Fitting an antibody to an HPr domain

A small protein without a deep pocket poses an awkward chemical problem: a binder must cover scattered greasy side chains while satisfying the charges and backbone groups between them. The target here was an HPr domain-containing protein from Candidatus Faecivivens, and the binder was an antibody Fv. Every structure was modelled, and every verdict on binding was a prediction drawn from the modelled interface, not a measurement.

Target sequence: MKKVQILLQDMKRAQQLADFLTPIPGDFFLVSGSSVANAKSLIGILALKMGEPVELRIVGCSKEDEEKVLDKLRDGFLL

Starting antibody: VH: EVQLVESGGGLVQPGGSLRLSCAASGFLFSLYTIHWVRQAPGKGLEWVAGINVYRDYTYYADSVKGRFTISADTSKNTAYLQMNSLRAEDTAVYYCAREHPEIAFVFDYWGQGTLVTVSS VL: DIQMTQSPSSLSASVGDRVTITCRASQDIDGLLAWYQQKPGKAPKLLISWANRLESGVPSRFSGSGSGTDFTLTISSLQPEDFATYYCQQKYRSRWTFGQGTKVEIK

Folding the sequences together gives this model.
Amino acid sequence: MKKVQILLQDMKRAQQLADFLTPIPGDFFLVSGSSVANAKSLIGILALKMGEPVELRIVGCSKEDEEKVLDKLRDGFLL
Amino acid sequence: EVQLVESGGGLVQPGGSLRLSCAASGFLFSLYTIHWVRQAPGKGLEWVAGINVYRDYTYYADSVKGRFTISADTSKNTAYLQMNSLRAEDTAVYYCAREHPEIAFVFDYWGQGTLVTVSS
Amino acid sequence: DIQMTQSPSSLSASVGDRVTITCRASQDIDGLLAWYQQKPGKAPKLLISWANRLESGVPSRFSGSGSGTDFTLTISSLQPEDFATYYCQQKYRSRWTFGQGTKVEIK
């Protein structure tokens, strides 16, 4: 399991991440306090508060795909 | 109340085709992922396919890939499983299930199931 | 591909008994495990997610534990409505895998 702190500035940014993650094999969770949401799910993301730090958890992803995700995160998602 | 109602099961010969329907109500269908899970008589549960309805993105078990197609029609709040090139081992009760969007990748609501029998 | 093995395949118990069912994954699944109850002729019902998180409306006599590869479902005091088949389930890389089931029967 890989854990990365990220910032979703607004719903548009959250949806861009979800669109990127959807075709990637693996499980991606957004954790904020006691709340956990499936990062591929729009309804789960709608329950999150935008503009606050959230932890992305990457589970069951290949090493190659994990690197693709980390590279995407460097494009404006990292704190 | 959340409901999933399966239909379209029946008796079909090997090599035949059948289309299952899953009519959804009580939730915003277009925002969810819908799955088919089957259970052969006297056997355990086996995941078959899923569709992220909002993104129109599909997933398939290796055992059905290339033979089964999952789809959704948001105007009818209905998911479909088109089953082609059916085999005896496809005989099962087919359940429609909703993926939980917030807690985990578990199935929080299930339909009653529809029986598919593949027999000559 | 992850295999899920449940033990025992079946058991007989009396009302009031403490029942323990185990599930073993072929590799570490990071606690991404759920338990379902299924009664004859009915769809499965979600009991527990995240190995130990009780689903809303599920009686507190049900509990889950475990980590890594080894997980348990416990029923602290078996009730008449608990005679059913129980399945563990995990997800890995867009694949959902169930254990083969454990049937709990009346003694």

Antibody residues are marked HC (heavy chain) or LC (light chain) and numbered sequentially along each chain; unmarked residues belong to the target. Each round was compared with the parent, the best design up to that point.

Round 1 changed HC phenylalanine 105 to leucine in the third heavy-chain loop, where the ring had rested on Phe29. The mutant was predicted to bind more tightly and became the parent. The leucine touched both Phe29 and Asp27, and backbone hydrogen bonds appeared from HC Glu102 and HC Ala104 to Val36 and from HC Leu31 to Ile43, although LC contacts with Val59 were lost. The smaller side chain probably let the loop settle against the target's strand.

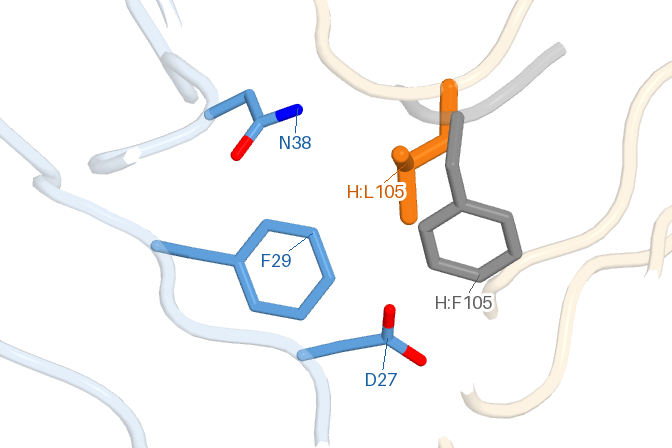
HC phenylalanine 105 to leucine near Asp27, Phe29 and Asn38, with the old side chain gray, the new one orange and the target's residues blue. Only one of the repeated predictions is pictured each time, with dashes for its possible hydrogen bonds; some don't hold up in repeat predictions, and the text doesn't count them.

In the same loop, round 2 took HC isoleucine 103, which grazed Ser34 and Val36, to phenylalanine. This was predicted to destabilize the complex. HC Arg55 gained a hydrogen bond to Gln15, but the ring only brushed Val36 and the loop's backbone bonds to that residue disappeared. Its bulk may have pushed the loop out of register.

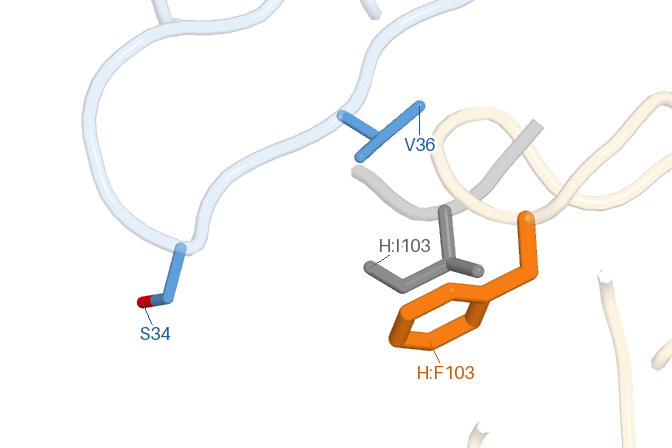
HC isoleucine 103 to phenylalanine, with Ser34 and Val36.

Round 3 combined HC leucine 31 to phenylalanine, HC tyrosine 32 to lysine, HC arginine 55 to tyrosine and HC tyrosine 57 to leucine. The first two had covered Ile43, the arginine had formed a salt bridge with Asp19, and both HC Arg55 and HC Tyr57 had touched Thr22. By the model, the variant was far less likely to bind. No reliable arrangement emerged, and no single mutation could be blamed.

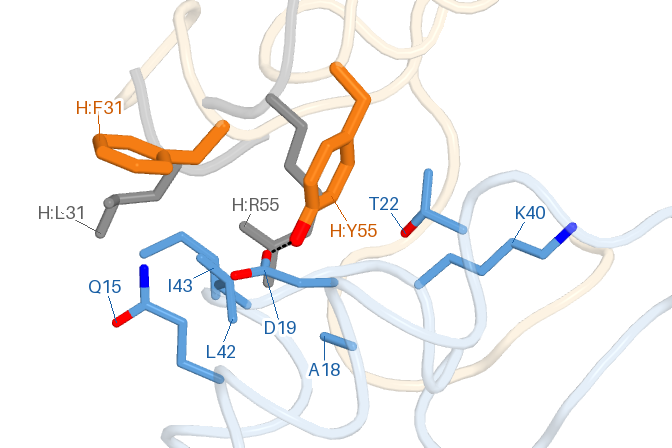
HC arginine 55 to tyrosine and HC leucine 31 to phenylalanine, with Asp19, Thr22, Leu42 and Ile43.

Round 4 changed HC tyrosine 54 to alanine, HC tyrosine 57 to asparagine, HC glutamate 102 to methionine and LC aspartate 30 to asparagine. These had contacted, respectively, Leu42, Thr22 and Pro23, the Val36 backbone, and Met1. Weaker binding was predicted. The methionine reached Ala47 and LC Asn30 reached Val59, but the tyrosines' replacements scarcely met the target, a loss that may have outweighed those gains.

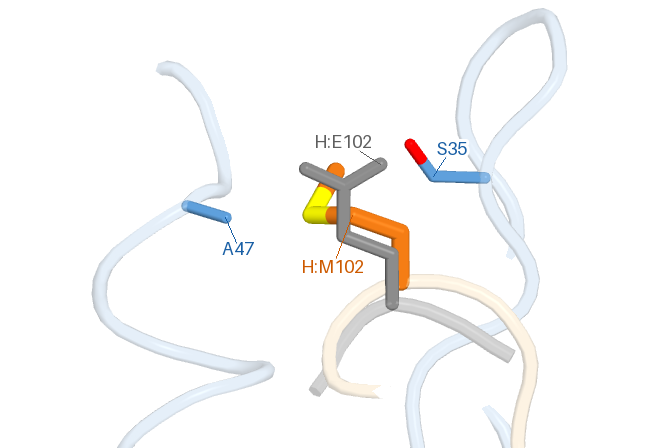
HC glutamate 102 to methionine, with Ser35 and Ala47.

Round 5 mutated HC proline 101, which lay against Ile43, to threonine. The mutant was much less likely to bind, by the model, which could not place it with confidence. Proline restricts the backbone as well as offering a nonpolar ring, and either property could have mattered.

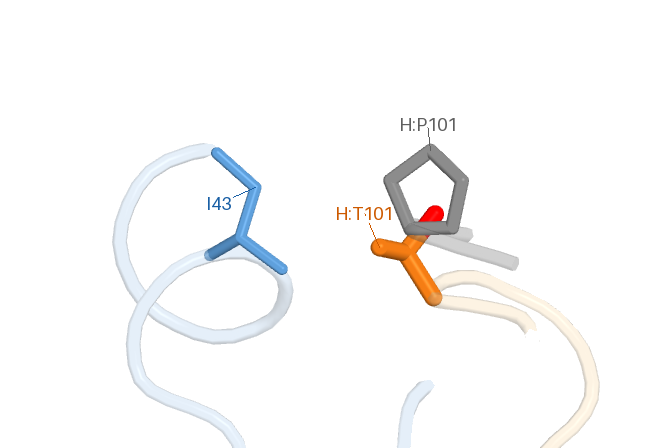
HC proline 101 to threonine, with Ile43.

In round 6, LC aspartate 30 to glycine removed a side chain that touched Met1. The change was predicted to destabilize the complex greatly. With no trustworthy structure to inspect, the lost contact and a looser loop both remained possible causes.

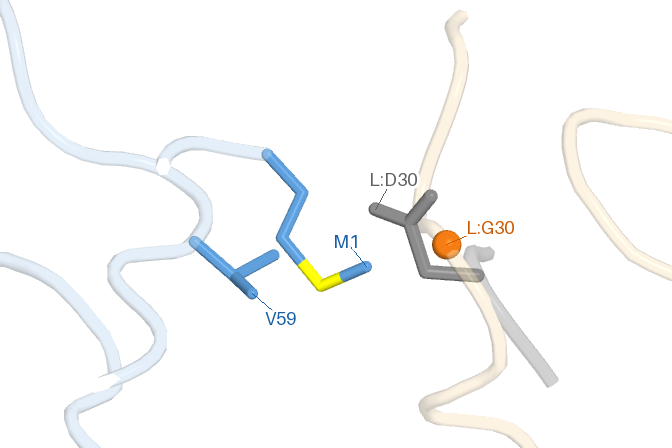
LC aspartate 30 to glycine, with Met1 and Val59.

Round 7 changed HC glutamate 102, bonded through its backbone to Val36, to asparagine. This variant was predicted to bind more weakly. The bond survived, so the contacts did not explain the decline.

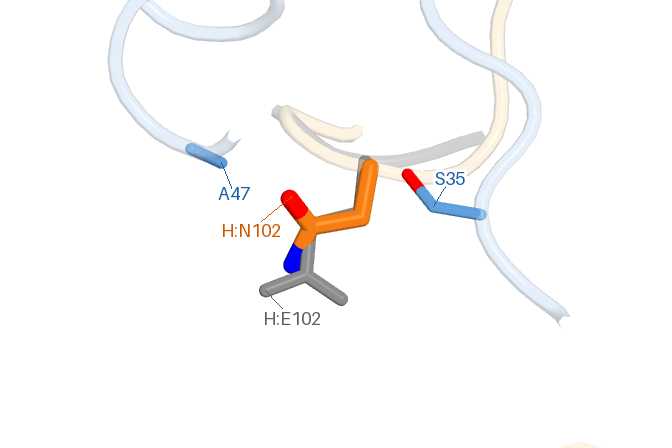
HC glutamate 102 to asparagine, with Ser35 and Ala47.

Round 8 joined HC tyrosine 54 to lysine, HC tyrosine 57 to valine, HC glutamate 99 to aspartate and LC tyrosine 92 to threonine. The HC tyrosines had covered Leu42, Thr22 and Pro23, the glutamate had hydrogen-bonded to Asn38, and the LC tyrosine had rested on Gly60. Binding became far less likely in the model, and no dependable complex formed. Losing so much aromatic surface while shortening the acid may have been too much at once.

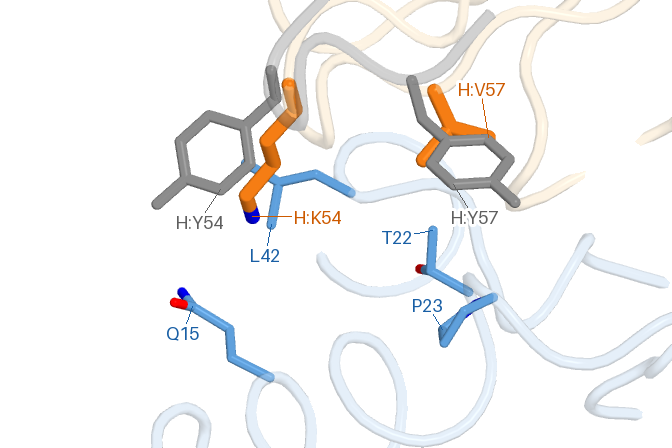
HC tyrosine 57 to valine and HC tyrosine 54 to lysine, laid onto the parent's pose, with Gln15, Thr22, Pro23 and Leu42.

Round 9 changed HC arginine 55 to lysine. Besides pairing with Asp19, the arginine had touched Ala18 and hydrogen-bonded to Thr22. The prediction was for weaker binding. Lysine kept the salt bridge but lost the hydrogen bond and the Ala18 contact, perhaps retaining the cost of a long charged side chain with less in return.

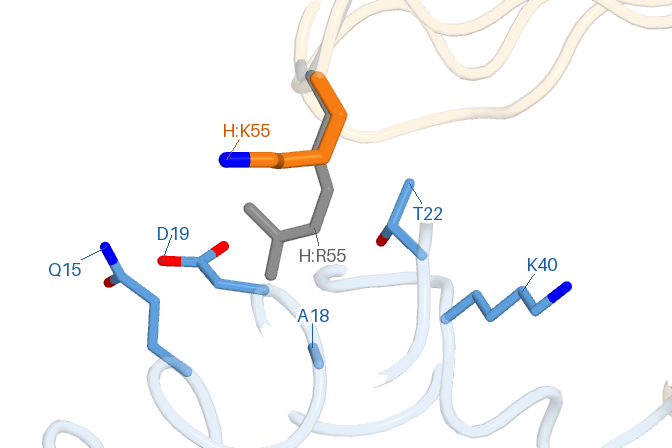
HC arginine 55 to lysine, with Ala18, Asp19 and Thr22.

Round 10 repeated HC arginine 55 to lysine alongside HC tyrosine 57 to leucine, HC isoleucine 103 to leucine and LC arginine 93 to aspartate. The HC residues had met the helix around Thr22 and, lightly, Ser34 and Val36; the LC arginine had hydrogen-bonded to Asp27 and Gly60. The set was predicted to destabilize the complex severely. Its geometry was uncertain, though a new acid near Asp27 could have been repulsive.

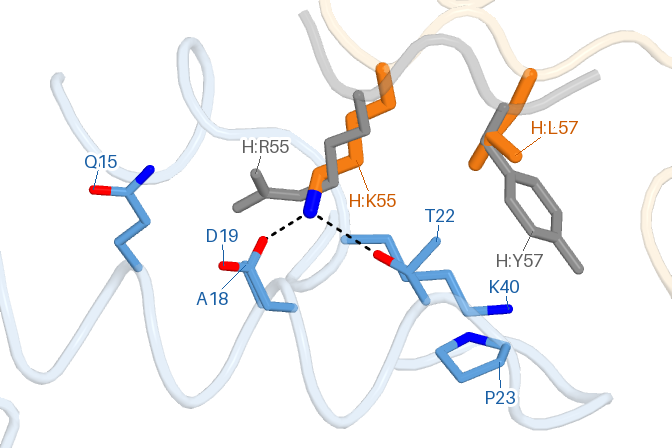
HC arginine 55 to lysine and HC tyrosine 57 to leucine, with Asp19, Thr22 and Pro23.

Round 11 took HC arginine 55 to serine, shortening the partner of Ala18, Asp19 and Thr22. The mutation was predicted to stabilize the complex and was carried forward. Serine only skimmed Thr22, but HC Tyr54 gained a hydrogen bond to Gln15. An exposed salt bridge often barely repays the cost of desolvating and ordering its partners, and a small residue may have given the neighbouring tyrosine room.

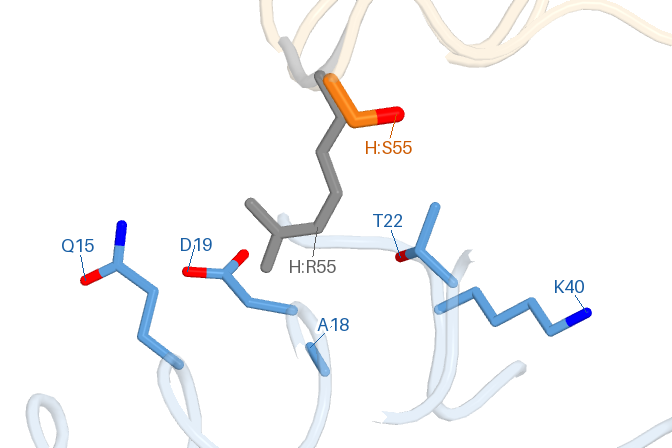
HC arginine 55 to serine, with Gln15, Asp19 and Thr22.

In round 12, LC tyrosine 92, resting on Gly60, became phenylalanine. Predicted binding was essentially unchanged, and the parent stayed. The ring kept its contact, suggesting that the hydroxyl contributed little.

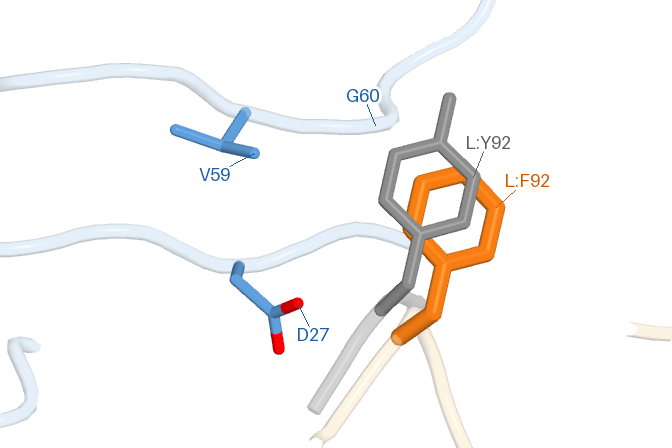
LC tyrosine 92 to phenylalanine, with Asp27, Val59 and Gly60.

Round 13 brought together HC leucine 31 to alanine, HC tyrosine 32 to isoleucine, HC tyrosine 59 to phenylalanine and LC tyrosine 92 to aspartate. The first two had covered the patch formed by Leu42 and Ile43, the third had grazed Lys40, and the last had touched Gly60. Far weaker binding was predicted, without a credible structure. Reduced cover for the nonpolar patch was one plausible cause.

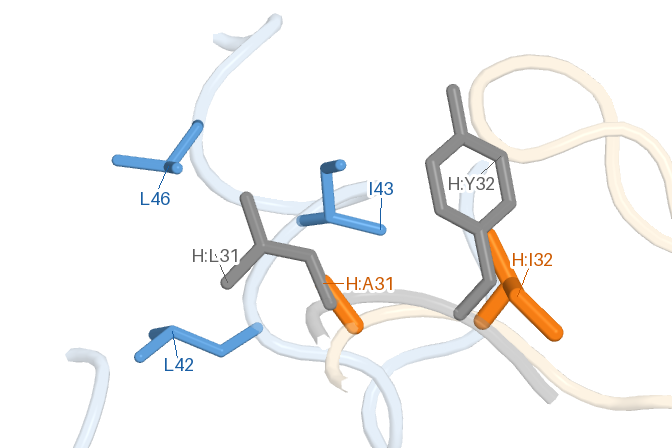
HC leucine 31 to alanine and HC tyrosine 32 to isoleucine, with Leu42, Ile43 and Leu46.

Round 14 changed LC arginine 93, hydrogen-bonded to Asp27 and Gly60, to asparagine. The model found binding about as likely as before, so the parent was retained. The Gly60 contacts went, but the bond from the antibody's backbone to Asp27 remained and LC Tyr92 reached Val59. The positive charge seemed dispensable.

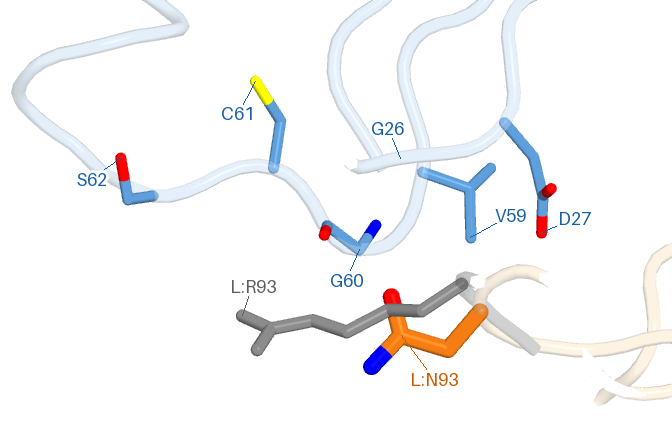
LC arginine 93 to asparagine, with Asp27, Val59 and Gly60.

Round 15 changed HC valine 106 to leucine, LC aspartate 30 to glutamate, LC lysine 91 to arginine and LC serine 94 to glycine. The aspartate had touched Met1 and the lysine had paired with Asp27; the others had no stable contact. The variant was predicted to bind much more weakly. Yet the arginine kept the salt bridge and the glutamate added a hydrogen bond to the Met1 backbone, so the contacts left the loss unexplained.

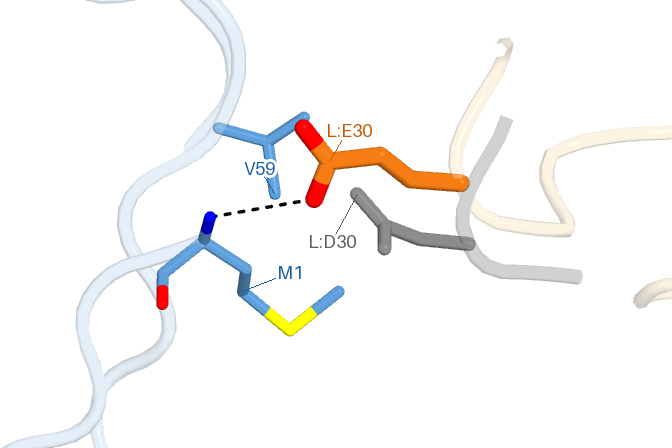
LC aspartate 30 to glutamate, with Met1 and Val59.

Round 16 mutated HC tyrosine 54, which lay on Leu42 and hydrogen-bonded to Gln15, to aspartate. Strong destabilization was predicted. The aspartate still touched Leu42 but lost the bond to Gln15. A short acid probably suited neither the leucine nor the nearby Asp19.

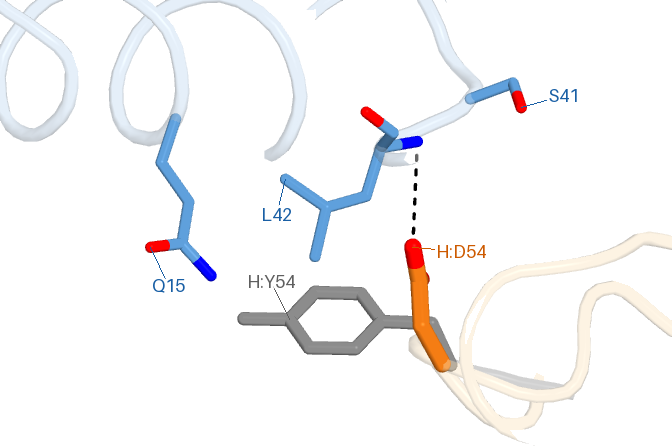
HC tyrosine 54 to aspartate, with Gln15, Ser41 and Leu42.

Round 17 combined HC glutamate 102 to leucine, LC aspartate 30 to tyrosine, LC glutamate 55 to aspartate and LC lysine 91 to histidine. HC Glu102 had bonded to the Val36 backbone, LC Asp30 had touched Met1, LC Lys91 had paired with Asp27, and LC Glu55 had no lasting contact. The variant was predicted to bind much more tightly and became the parent. The leucine's backbone bonded to both Val36 and Ala37, the tyrosine rested on Met1, and the histidine brushed Phe29 without a salt bridge. LC Ser94 now bonded to Asp27, LC Arg53 met Ser34, and LC Tyr92 met Val59. Fewer charges to desolvate and better strand pairing may have helped, but no mutation could be credited alone.

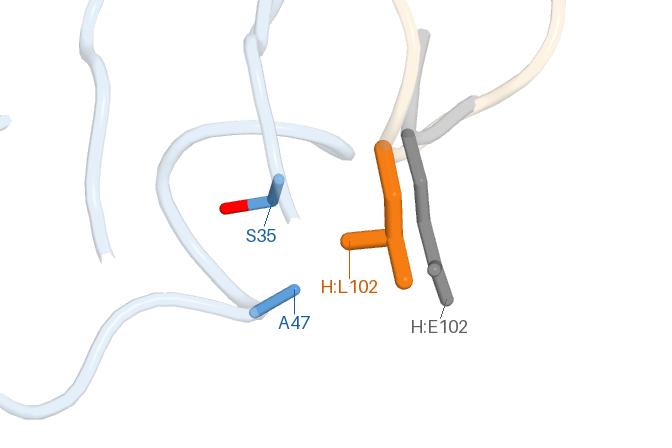
HC glutamate 102 to leucine, with Ser35 and Ala47.

Round 18 changed HC tyrosine 32, which lay against Ile43, to leucine. By the model, this mutant was far less likely to bind. Leucine still touched Ile43, but the backbone bond from HC Leu31 to that residue vanished, suggesting that the ring had helped position the loop.

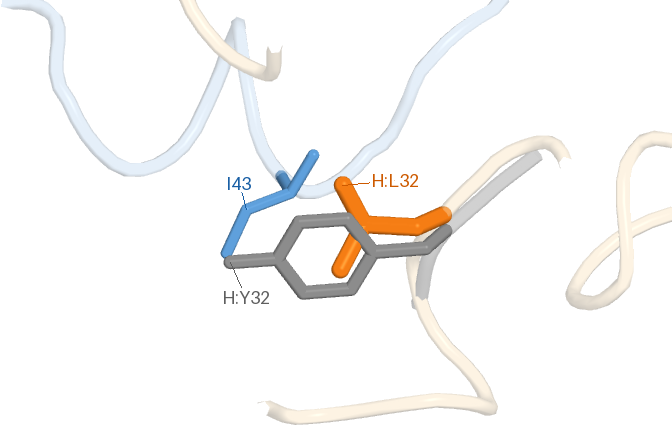
HC tyrosine 32 to leucine, with Ile43.

The best design was the round 17 variant, which also inherited HC Leu105 and HC Ser55. It had a confidently modelled interface and was predicted to bind far more tightly than the starting antibody.

Its sequence: VH: EVQLVESGGGLVQPGGSLRLSCAASGFLFSLYTIHWVRQAPGKGLEWVAGINVYSDYTYYADSVKGRFTISADTSKNTAYLQMNSLRAEDTAVYYCAREHPLIALVFDYWGQGTLVTVSS VL: DIQMTQSPSSLSASVGDRVTITCRASQDIYGLLAWYQQKPGKAPKLLISWANRLDSGVPSRFSGSGSGTDFTLTISSLQPEDFATYYCQQHYRSRWTFGQGTKVEIK

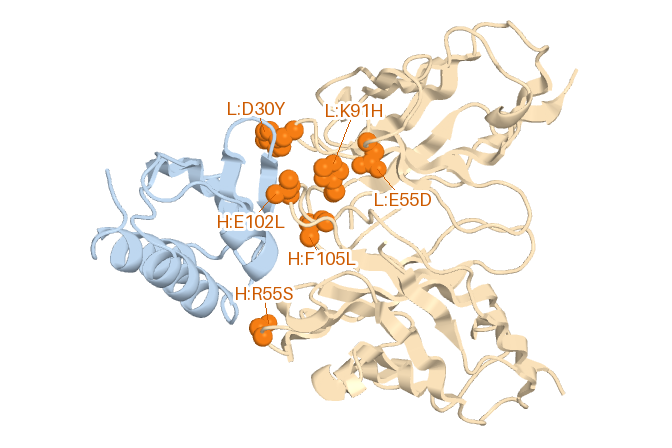
The whole final complex, with the target pale blue, the antibody pale orange and side chains that differ from the start as orange spheres.

Taken together, the predictions favored covering Leu42 and Ile43 with HC Leu31, HC Tyr32, HC Pro101 and HC Tyr54, the last also hydrogen-bonding to Gln15 and Asp19. They favored backbone pairing with Val36 and Ala37, from a loop with leucine at HC 105 and isoleucine at HC 103, and a small residue such as serine at HC 55. The best design also placed leucine at HC 102, tyrosines on Thr22 (HC 57) and Met1 (LC 30), HC Glu99 on Asn38, LC Trp50 across the Val31 to Val36 stretch, and LC Arg93 and LC Ser94 at Asp27, although their separate worth was not established. LC 92 accepted either tyrosine or phenylalanine. The changes to avoid, by the model, were phenylalanine at HC 103, threonine at HC 101, asparagine at HC 102, lysine at HC 55, glycine at LC 30, and loss of the rings at HC 32 and HC 54. Close fit and backbone hydrogen bonds appeared to matter more than preserving any particular salt bridge.